Antibody Fv design against the CXXX repeat peptide modification system protein

The target was the CXXX repeat peptide modification system protein from Clostridium senegalense.

Target sequence: MKVMGYIDTYEKNKILVIYEKMLALKELSYSVEDYVDNKEEKNSLIKSIKLDFSNEEINYEKNWNELIKKYNWKIDSSENLILNFNDNTVLIKE

Starting Fv, numbered sequentially along each chain: VH: EVQLLESGGDLIQPGGSLRLSCAASGVTLSDYYMSWVRQAPGKGLEWVSIIGPYGRTSYADSVKGRFTISRDNSKNTLYLQMHSLRAEDTAVYYCARTNSDGVMDVWGKGTTVTVSS VL: DIVMTQSPSFLSASVGDRVTITCRASQGNPLFTAWYQQKPGKAPKLLIQAENELASGVPSRFSGSGSGTEFTLTISSLQPEDFATYYCQQKGFYTITFGQGTKVEIK

A model of the two together, with the target as the first chain:
Amino acid sequence: MKVMGYIDTYEKNKILVIYEKMLALKELSYSVEDYVDNKEEKNSLIKSIKLDFSNEEINYEKNWNELIKKYNWKIDSSENLILNFNDNTVLIKE
Amino acid sequence: EVQLLESGGDLIQPGGSLRLSCAASGVTLSDYYMSWVRQAPGKGLEWVSIIGPYGRTSYADSVKGRFTISRDNSKNTLYLQMHSLRAEDTAVYYCARTNSDGVMDVWGKGTTVTVSS
Amino acid sequence: DIVMTQSPSFLSASVGDRVTITCRASQGNPLFTAWYQQKPGKAPKLLIQAENELASGVPSRFSGSGSGTEFTLTISSLQPEDFATYYCQQKGFYTITFGQGTKVEIK
């Protein structure tokens, strides 16, 4: 792994909130599949979760792109960017 | 009508490099995720890479570190730069318009890459 | 990574038969699934998105279903033009995986 730089706490919190929401939506989809018996209600909830997840995934990508532009990071793939939420370090997985 | 056209497939020796292109018409590539999918002779589909509307990319483990997906928005063209080619990279390579759910609703005709001594 | 396993890998059926192809994810509940048809020498074609939504122009004899780790493609009355290989697909967080394919032959 290689250190690309550091971001401020505001920038870290924006990414963290989006990331945590995506994880929570995925966990919620498992709970809906396991515990909701009514087929119509289950299908409606899963559709809503999928829509929210897709919107947050786009939001995650947008926020990373803004950081890449702000800090002028030269990278091949933003997928490889990792944020250390404890010390605000941005790393790249090569 | 949306059309995707791949090009750049060739016969190449192991260890070589090759760049595939996917020209798009009837669609603005930067509005979509775009994928490369390959199919070895007589085998199934294998996802290779994806690029998102803001430039975020992902790769299959089998090509990570050797292949680079990119997009030139001014030319409305998707690229796959391949390095360190191996015999197992021999395949027809398709580009596909992809939504955020991974659904590939428009496919090109494919371009053939053959890696052989 | 999630592995998508299709069954059967090969089947032979008569025109008019009901055909079911199953795709099983190795773990989790894939959020996004799809089914594709590929005829010899042609690019794949989208059939089903979001587990059960037919793509534009796909005949109503095709249907999809599934929950949890198991997803199915059903052809209610097999037609001669349905000779093809069928693939399931899932998308996780930026990772896409196809099943190995099911080849359908028409007797």

Nothing here was measured; every structure and every effect on binding is a prediction.

The short version for heavy-chain G52P with Y54W: likely worse binding than the starting design, which served as the reference. In CDR-H2, Y54 had rested against target E61, K62 and N65 and hydrogen-bonded to E61 through its backbone, while G52 only grazed E61. The variant could not be placed reliably. Rigid proline or the larger ring may have distorted the loop, and neither was kept.

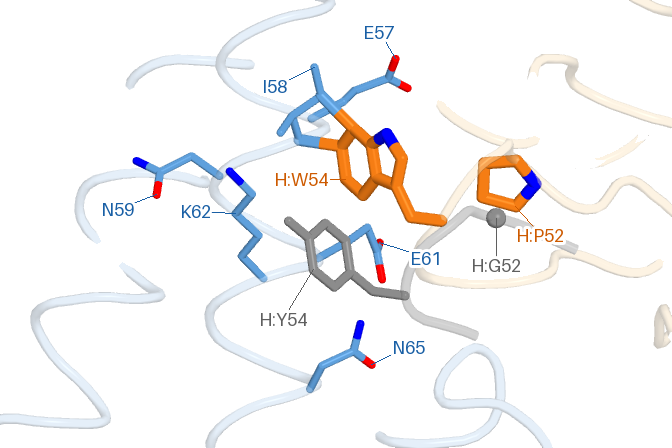
Heavy-chain G52P and Y54W near target E61, K62 and N65, with old side chains gray, new ones orange and target residues blue. Here and below, any dashes link polar atoms that lie close in one sampled model; the text follows the consensus of the predictions, so the two can differ.

The variant with light-chain L31F and F93L behaved as a compromised binder in the prediction and was dropped. L31 in CDR-L1 had touched target F53 and made a backbone hydrogen bond to target K50, while F93 in CDR-L3 lay against target M22, E57 and Y60. No dependable structure emerged, so crowding at 31 and lost aromatic surface at 93 remained only possibilities.

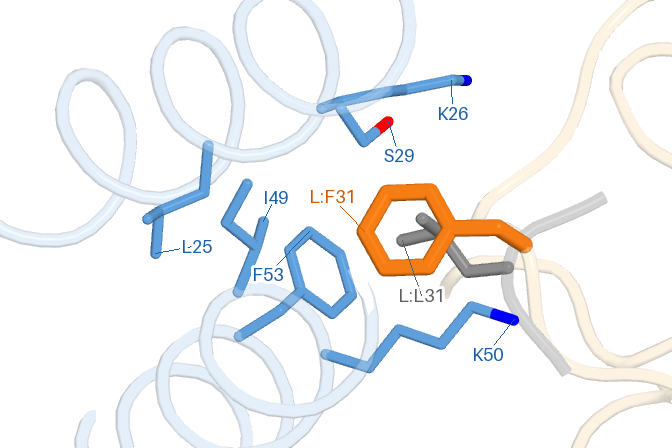
Light-chain L31F beside target K26, K50 and F53.

Introduced together, heavy-chain Y54M and light-chain Y94R were a predicted setback for binding, and the reference stood. Both tyrosines had engaged target E61, and Y94 in CDR-L3 also leaned on target E57. Arginine might seem suited to these glutamates, but the binding geometry became uncertain, perhaps because two flat rings had given way to flexible chains.

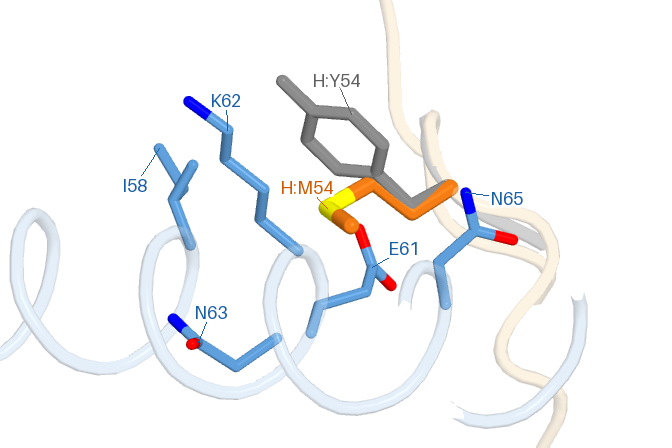
Heavy-chain Y54M, overlaid on the reference pose, near target I58, E61, K62 and N65.

In the model, heavy-chain R56K and T57N appeared to leave the Fv worse at binding, and were discarded. R56 in CDR-H2 had stretched along target Y60, E61, S78 and E79, hydrogen-bonding to the S78 backbone, while its neighbor T57 bonded to target S77. The new contacts were unresolved. Keeping charge and polarity was not enough, which suggested that side-chain shape mattered here.

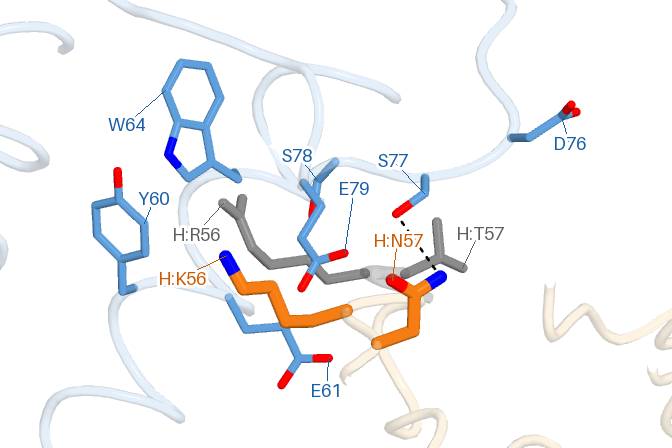
Heavy-chain R56K and T57N with target Y60, E61 and D76 to E79.

With light-chain N29L and F32E in place, the Fv was predicted to underperform the reference, which was retained. In CDR-L1, N29 had met target Y30 and E33, and F32 had covered target K50 and F53. Glutamate could in principle pair with that lysine, but no trustworthy pose showed this, and losing the ring may have cost more.

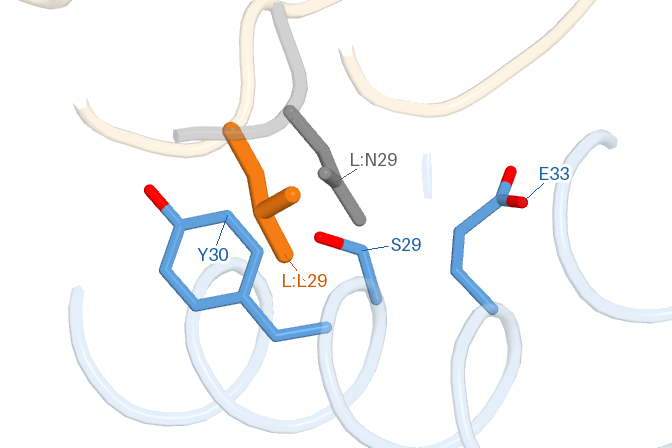
Light-chain N29L, superimposed on the reference pose, beside target S29, Y30 and E33.

For heavy-chain P53G with G55L, the verdict was likely worse binding, and neither went forward. Both CDR-H2 residues had only brushed target E61, and the variant had no clear placement, so contacts did not explain the result. Exchanging proline and glycine for other residues may have altered the loop's turn.

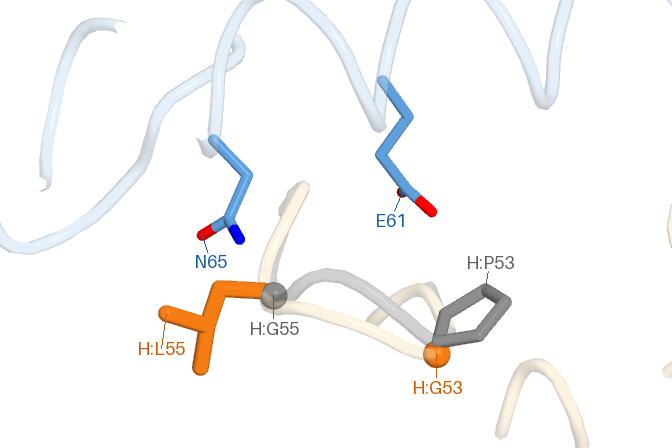
Heavy-chain P53G and G55L, laid onto the reference pose, near target E61 and N65.

The variant carrying heavy-chain T57E and S58F was modelled as a weaker binder and set aside. These CDR-H2 residues had hydrogen-bonded to target S77 and E79, respectively. The resulting complex was uncertain, but both hydroxyls were gone, and a new negative charge near target D76 and E79 could have been repelled.

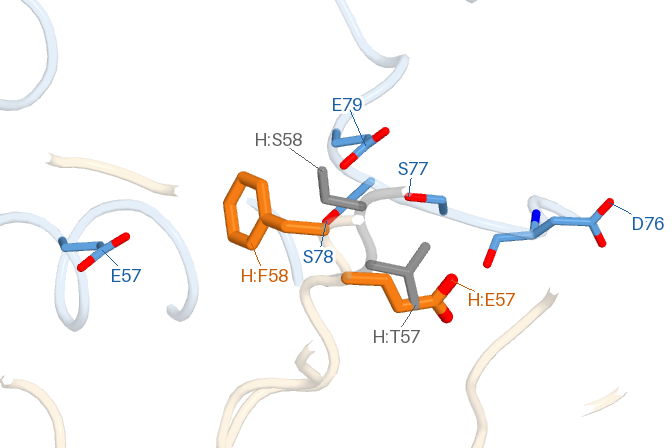
Heavy-chain T57E and S58F by target D76, S77, S78 and E79.

Heavy-chain Y33R and Y54T together were a setback for computed binding, leaving the reference unchanged. Y33 in CDR-H1 had sat at the fringe of target E57, I58 and E61, where a positive charge looked plausible. Threonine, however, could hardly span target E61, K62 and N65 as Y54 had. Without a credible pose or separate tests, neither substitution could be blamed alone.

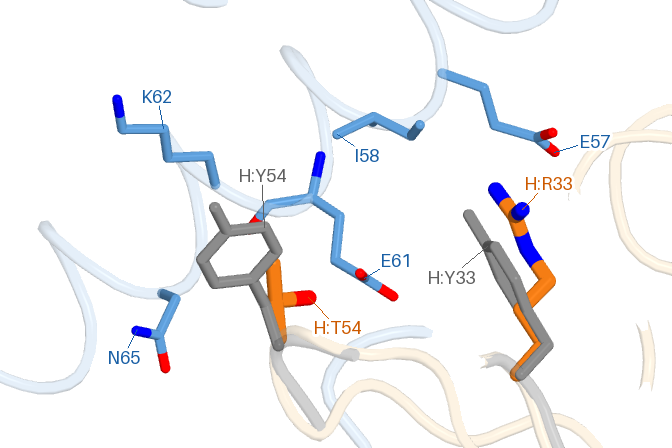
Heavy-chain Y33R and Y54T, overlaid on the reference pose, with target E57, I58, E61, K62 and N65.

Heavy-chain T57N with light-chain N29V appeared to leave the modelled Fv poorer at binding, and the pair was rejected. T57 had bonded to target S77, and N29 had lain against target Y30 and E33; their replacements could not be located with confidence. T57N had now lost with two different partners, which hinted at a preference for threonine without proving it.

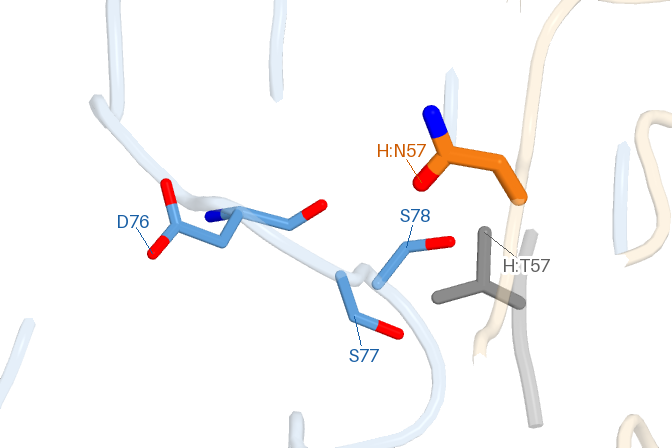
Heavy-chain T57N next to target D76, S77 and S78.

With light-chain G28F and K91T, predicted binding fell short of the reference, so both were left behind. G28 in CDR-L1 had scarcely reached target Y30, whereas K91 in CDR-L3 formed a salt bridge with target E57. The variant's orientation was unclear. Threonine cannot supply that charge pair, although replacing glycine with a bulky ring may also have strained CDR-L1.

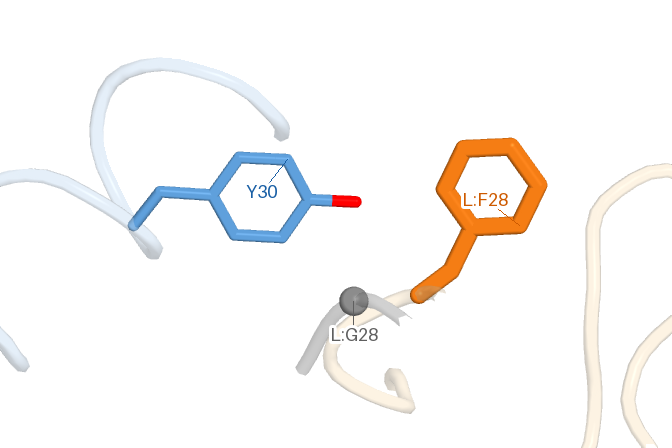
Light-chain G28F, placed on the reference pose, beside target Y30.

In short, heavy-chain Y54F with R56S likely weakened binding, and the reference held. Phenylalanine preserved the ring that had faced target E61, K62 and N65, but serine lacked arginine's reach across target Y60, E61, S78 and E79. That made R56S the more natural suspect, though no reliable structure was available to support the inference.

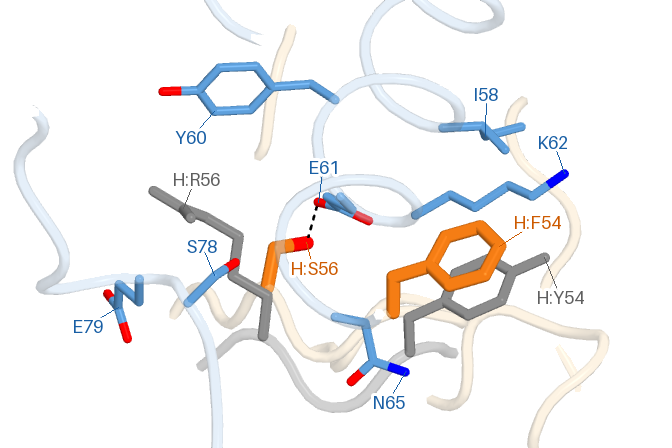
Heavy-chain Y54F and R56S among target Y60, E61, K62, N65, S78 and E79.

The light-chain F93L and Y94M variant behaved as an impaired binder in the calculation and was not adopted. Between them, the two CDR-L3 rings had covered target M22, E57, Y60 and E61. Their nonaromatic replacements gave no convincing complex, suggesting that hydrophobic character alone was insufficient against this helical face.

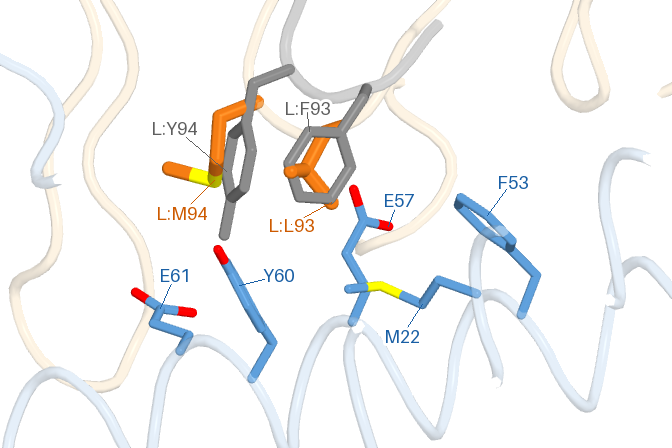
Light-chain F93L and Y94M with target M22, F53, E57, Y60 and E61.

Introduced into the Fv, light-chain L31G and Y94F were a large improvement in predicted binding, and this variant became the reference. G31 kept the backbone hydrogen bond to target K50 but gave up contact with target F53. F94 lost the hydrogen bond to target E61 and rested against both E57 and E61.

Nearby, light-chain P30 settled against target F53, and light-chain F32 gained target K47 and L51, as though removing leucine had let CDR-L1 reseat. The gain came despite heavy-chain S58 and K64 losing their polar links to target E79, and light-chain N29 leaving target Y30. The share due to each substitution was unknown.

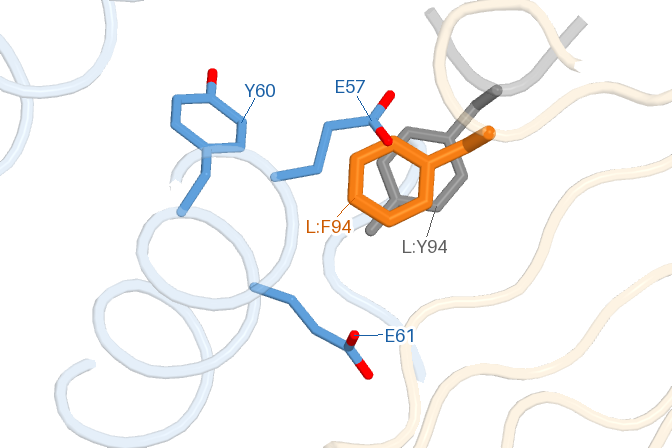
Light-chain Y94F against target E57, Y60 and E61.

In the model, heavy-chain D101Q and light-chain P30I appeared to make the Fv better at binding, and both joined the reference. D101 in CDR-H3 had hydrogen-bonded to target S54, whereas Q101 only skimmed target L51 and S54. In CDR-L1, I30 retained proline's contacts with target K26 and F53 and added L25 and K50, so fuller nonpolar packing was a plausible cause.

Heavy-chain S100 picked up a hydrogen bond to target S54. Heavy-chain Y33 shifted from target I58 to bond with E61, while heavy-chain Y54 and G55 lost their backbone bonds to that glutamate.

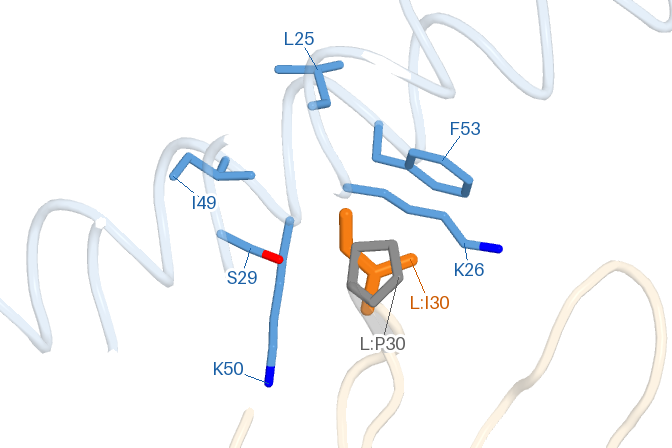
Light-chain P30I among target L25, K26, K50 and F53.

With heavy-chain Y33K and light-chain N52D in place, the Fv was predicted to outbind the reference, and replaced it. K33 exchanged tyrosine's hydrogen bond and packing at target E61 for a salt bridge with target E57. In CDR-L2, D52 turned a marginal contact with target K47 into another salt bridge. Each new charge thus met an opposite one, which probably helped.

Heavy-chain Y54 and G55 also regained their backbone bonds to target E61, and heavy-chain P53 met target I58, although heavy-chain S100 lost its bond to target S54.

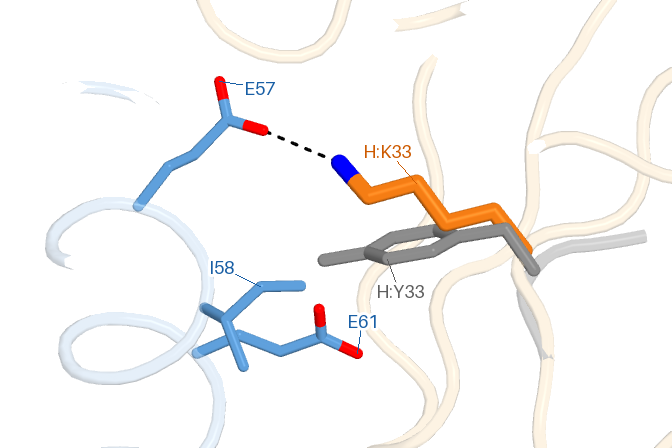
Heavy-chain Y33K with target E57, I58 and E61.

The summary for light-chain I30M with F94K was likely worse binding, so the reference stayed. I30 now touched target K26 and F53, and methionine added S29 and K50. F94 had lain across target E57, Y60 and E61 with a backbone bond to E57, but lysine left that site and barely reached target E79 and N80.

On the heavy chain, K33 lost its salt bridge, R56 its packing against target S78 and T57 a bond to target E79, while Q101 gained a bond to target S54. The losses around the missing ring seemed to outweigh the added contacts.

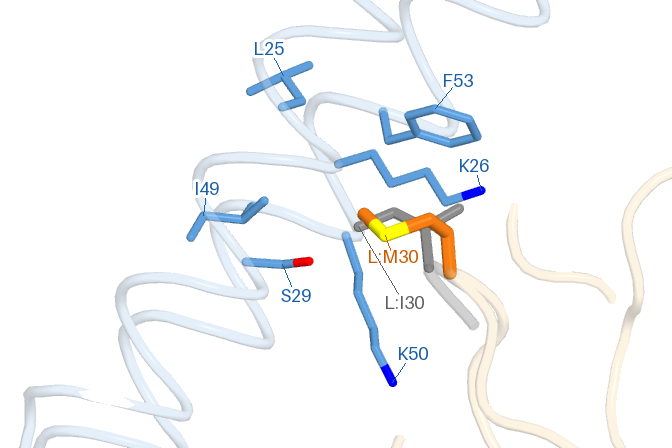
Light-chain I30M near target K26, S29, K50 and F53.

The variant with heavy-chain P53F and light-chain G92L behaved as a far poorer binder in the prediction and was discarded. The new phenylalanine kept proline's contact with target I58 and added a backbone bond to target E61. L92 in CDR-L3, like glycine, hardly touched target E57, though neighboring F93 gained a backbone bond to it. However, heavy-chain R56 lost its packing against target S78, and heavy-chain T57 its packing against target S77 and bond to E79. Added bulk or altered backbone preferences may have eased CDR-H2 away from that target loop.

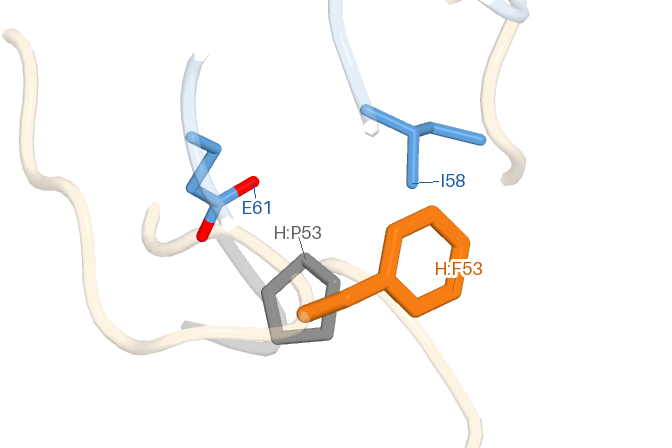
Heavy-chain P53F beside target I58 and E61.

The best design carried heavy-chain Y33K and D101Q with light-chain P30I, L31G, N52D and Y94F. Its predicted binding was far better than that of the start, and its interface was modelled with confidence.

Final Fv: VH: EVQLLESGGDLIQPGGSLRLSCAASGVTLSDYKMSWVRQAPGKGLEWVSIIGPYGRTSYADSVKGRFTISRDNSKNTLYLQMHSLRAEDTAVYYCARTNSQGVMDVWGKGTTVTVSS VL: DIVMTQSPSFLSASVGDRVTITCRASQGNIGFTAWYQQKPGKAPKLLIQAEDELASGVPSRFSGSGSGTEFTLTISSLQPEDFATYYCQQKGFFTITFGQGTKVEIK

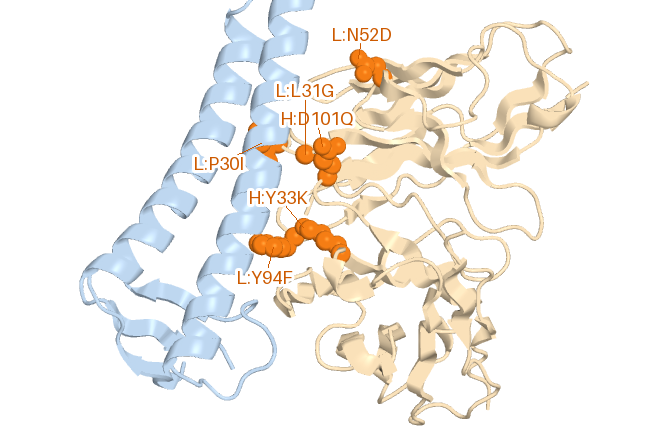
The whole final complex, with the target pale blue, the binder pale orange and side chains changed from the start as orange spheres.

Overall, the predictions favored complementary charges along the target's helical face: lysines at heavy-chain 33 and light-chain 91 for target E57, and acidic light-chain E51, D52 and E53 for target K50 and K47. They favored aromatic rings alongside, with light-chain F93 and F94 over target M22, F53, E57, Y60 and E61, light-chain F32 over target K47, K50 and L51, and heavy-chain Y54 over target I58, E61, K62 and N65. CDR-L1 did best with hydrophobic I30 against target K26 and F53, followed by glycine at 31. In CDR-H2, the backbone of residues 54 to 56 held target E61, while long R56 and small, polar T57 held the target's S77 to E79 loop.

The predictions argued against trading those rings for flexible or charged chains, removing light-chain K91, replacing heavy-chain R56 or T57, or disturbing the glycines and proline of CDR-H2. Because every substitution came with a partner, these preferences remained inferences from pairs.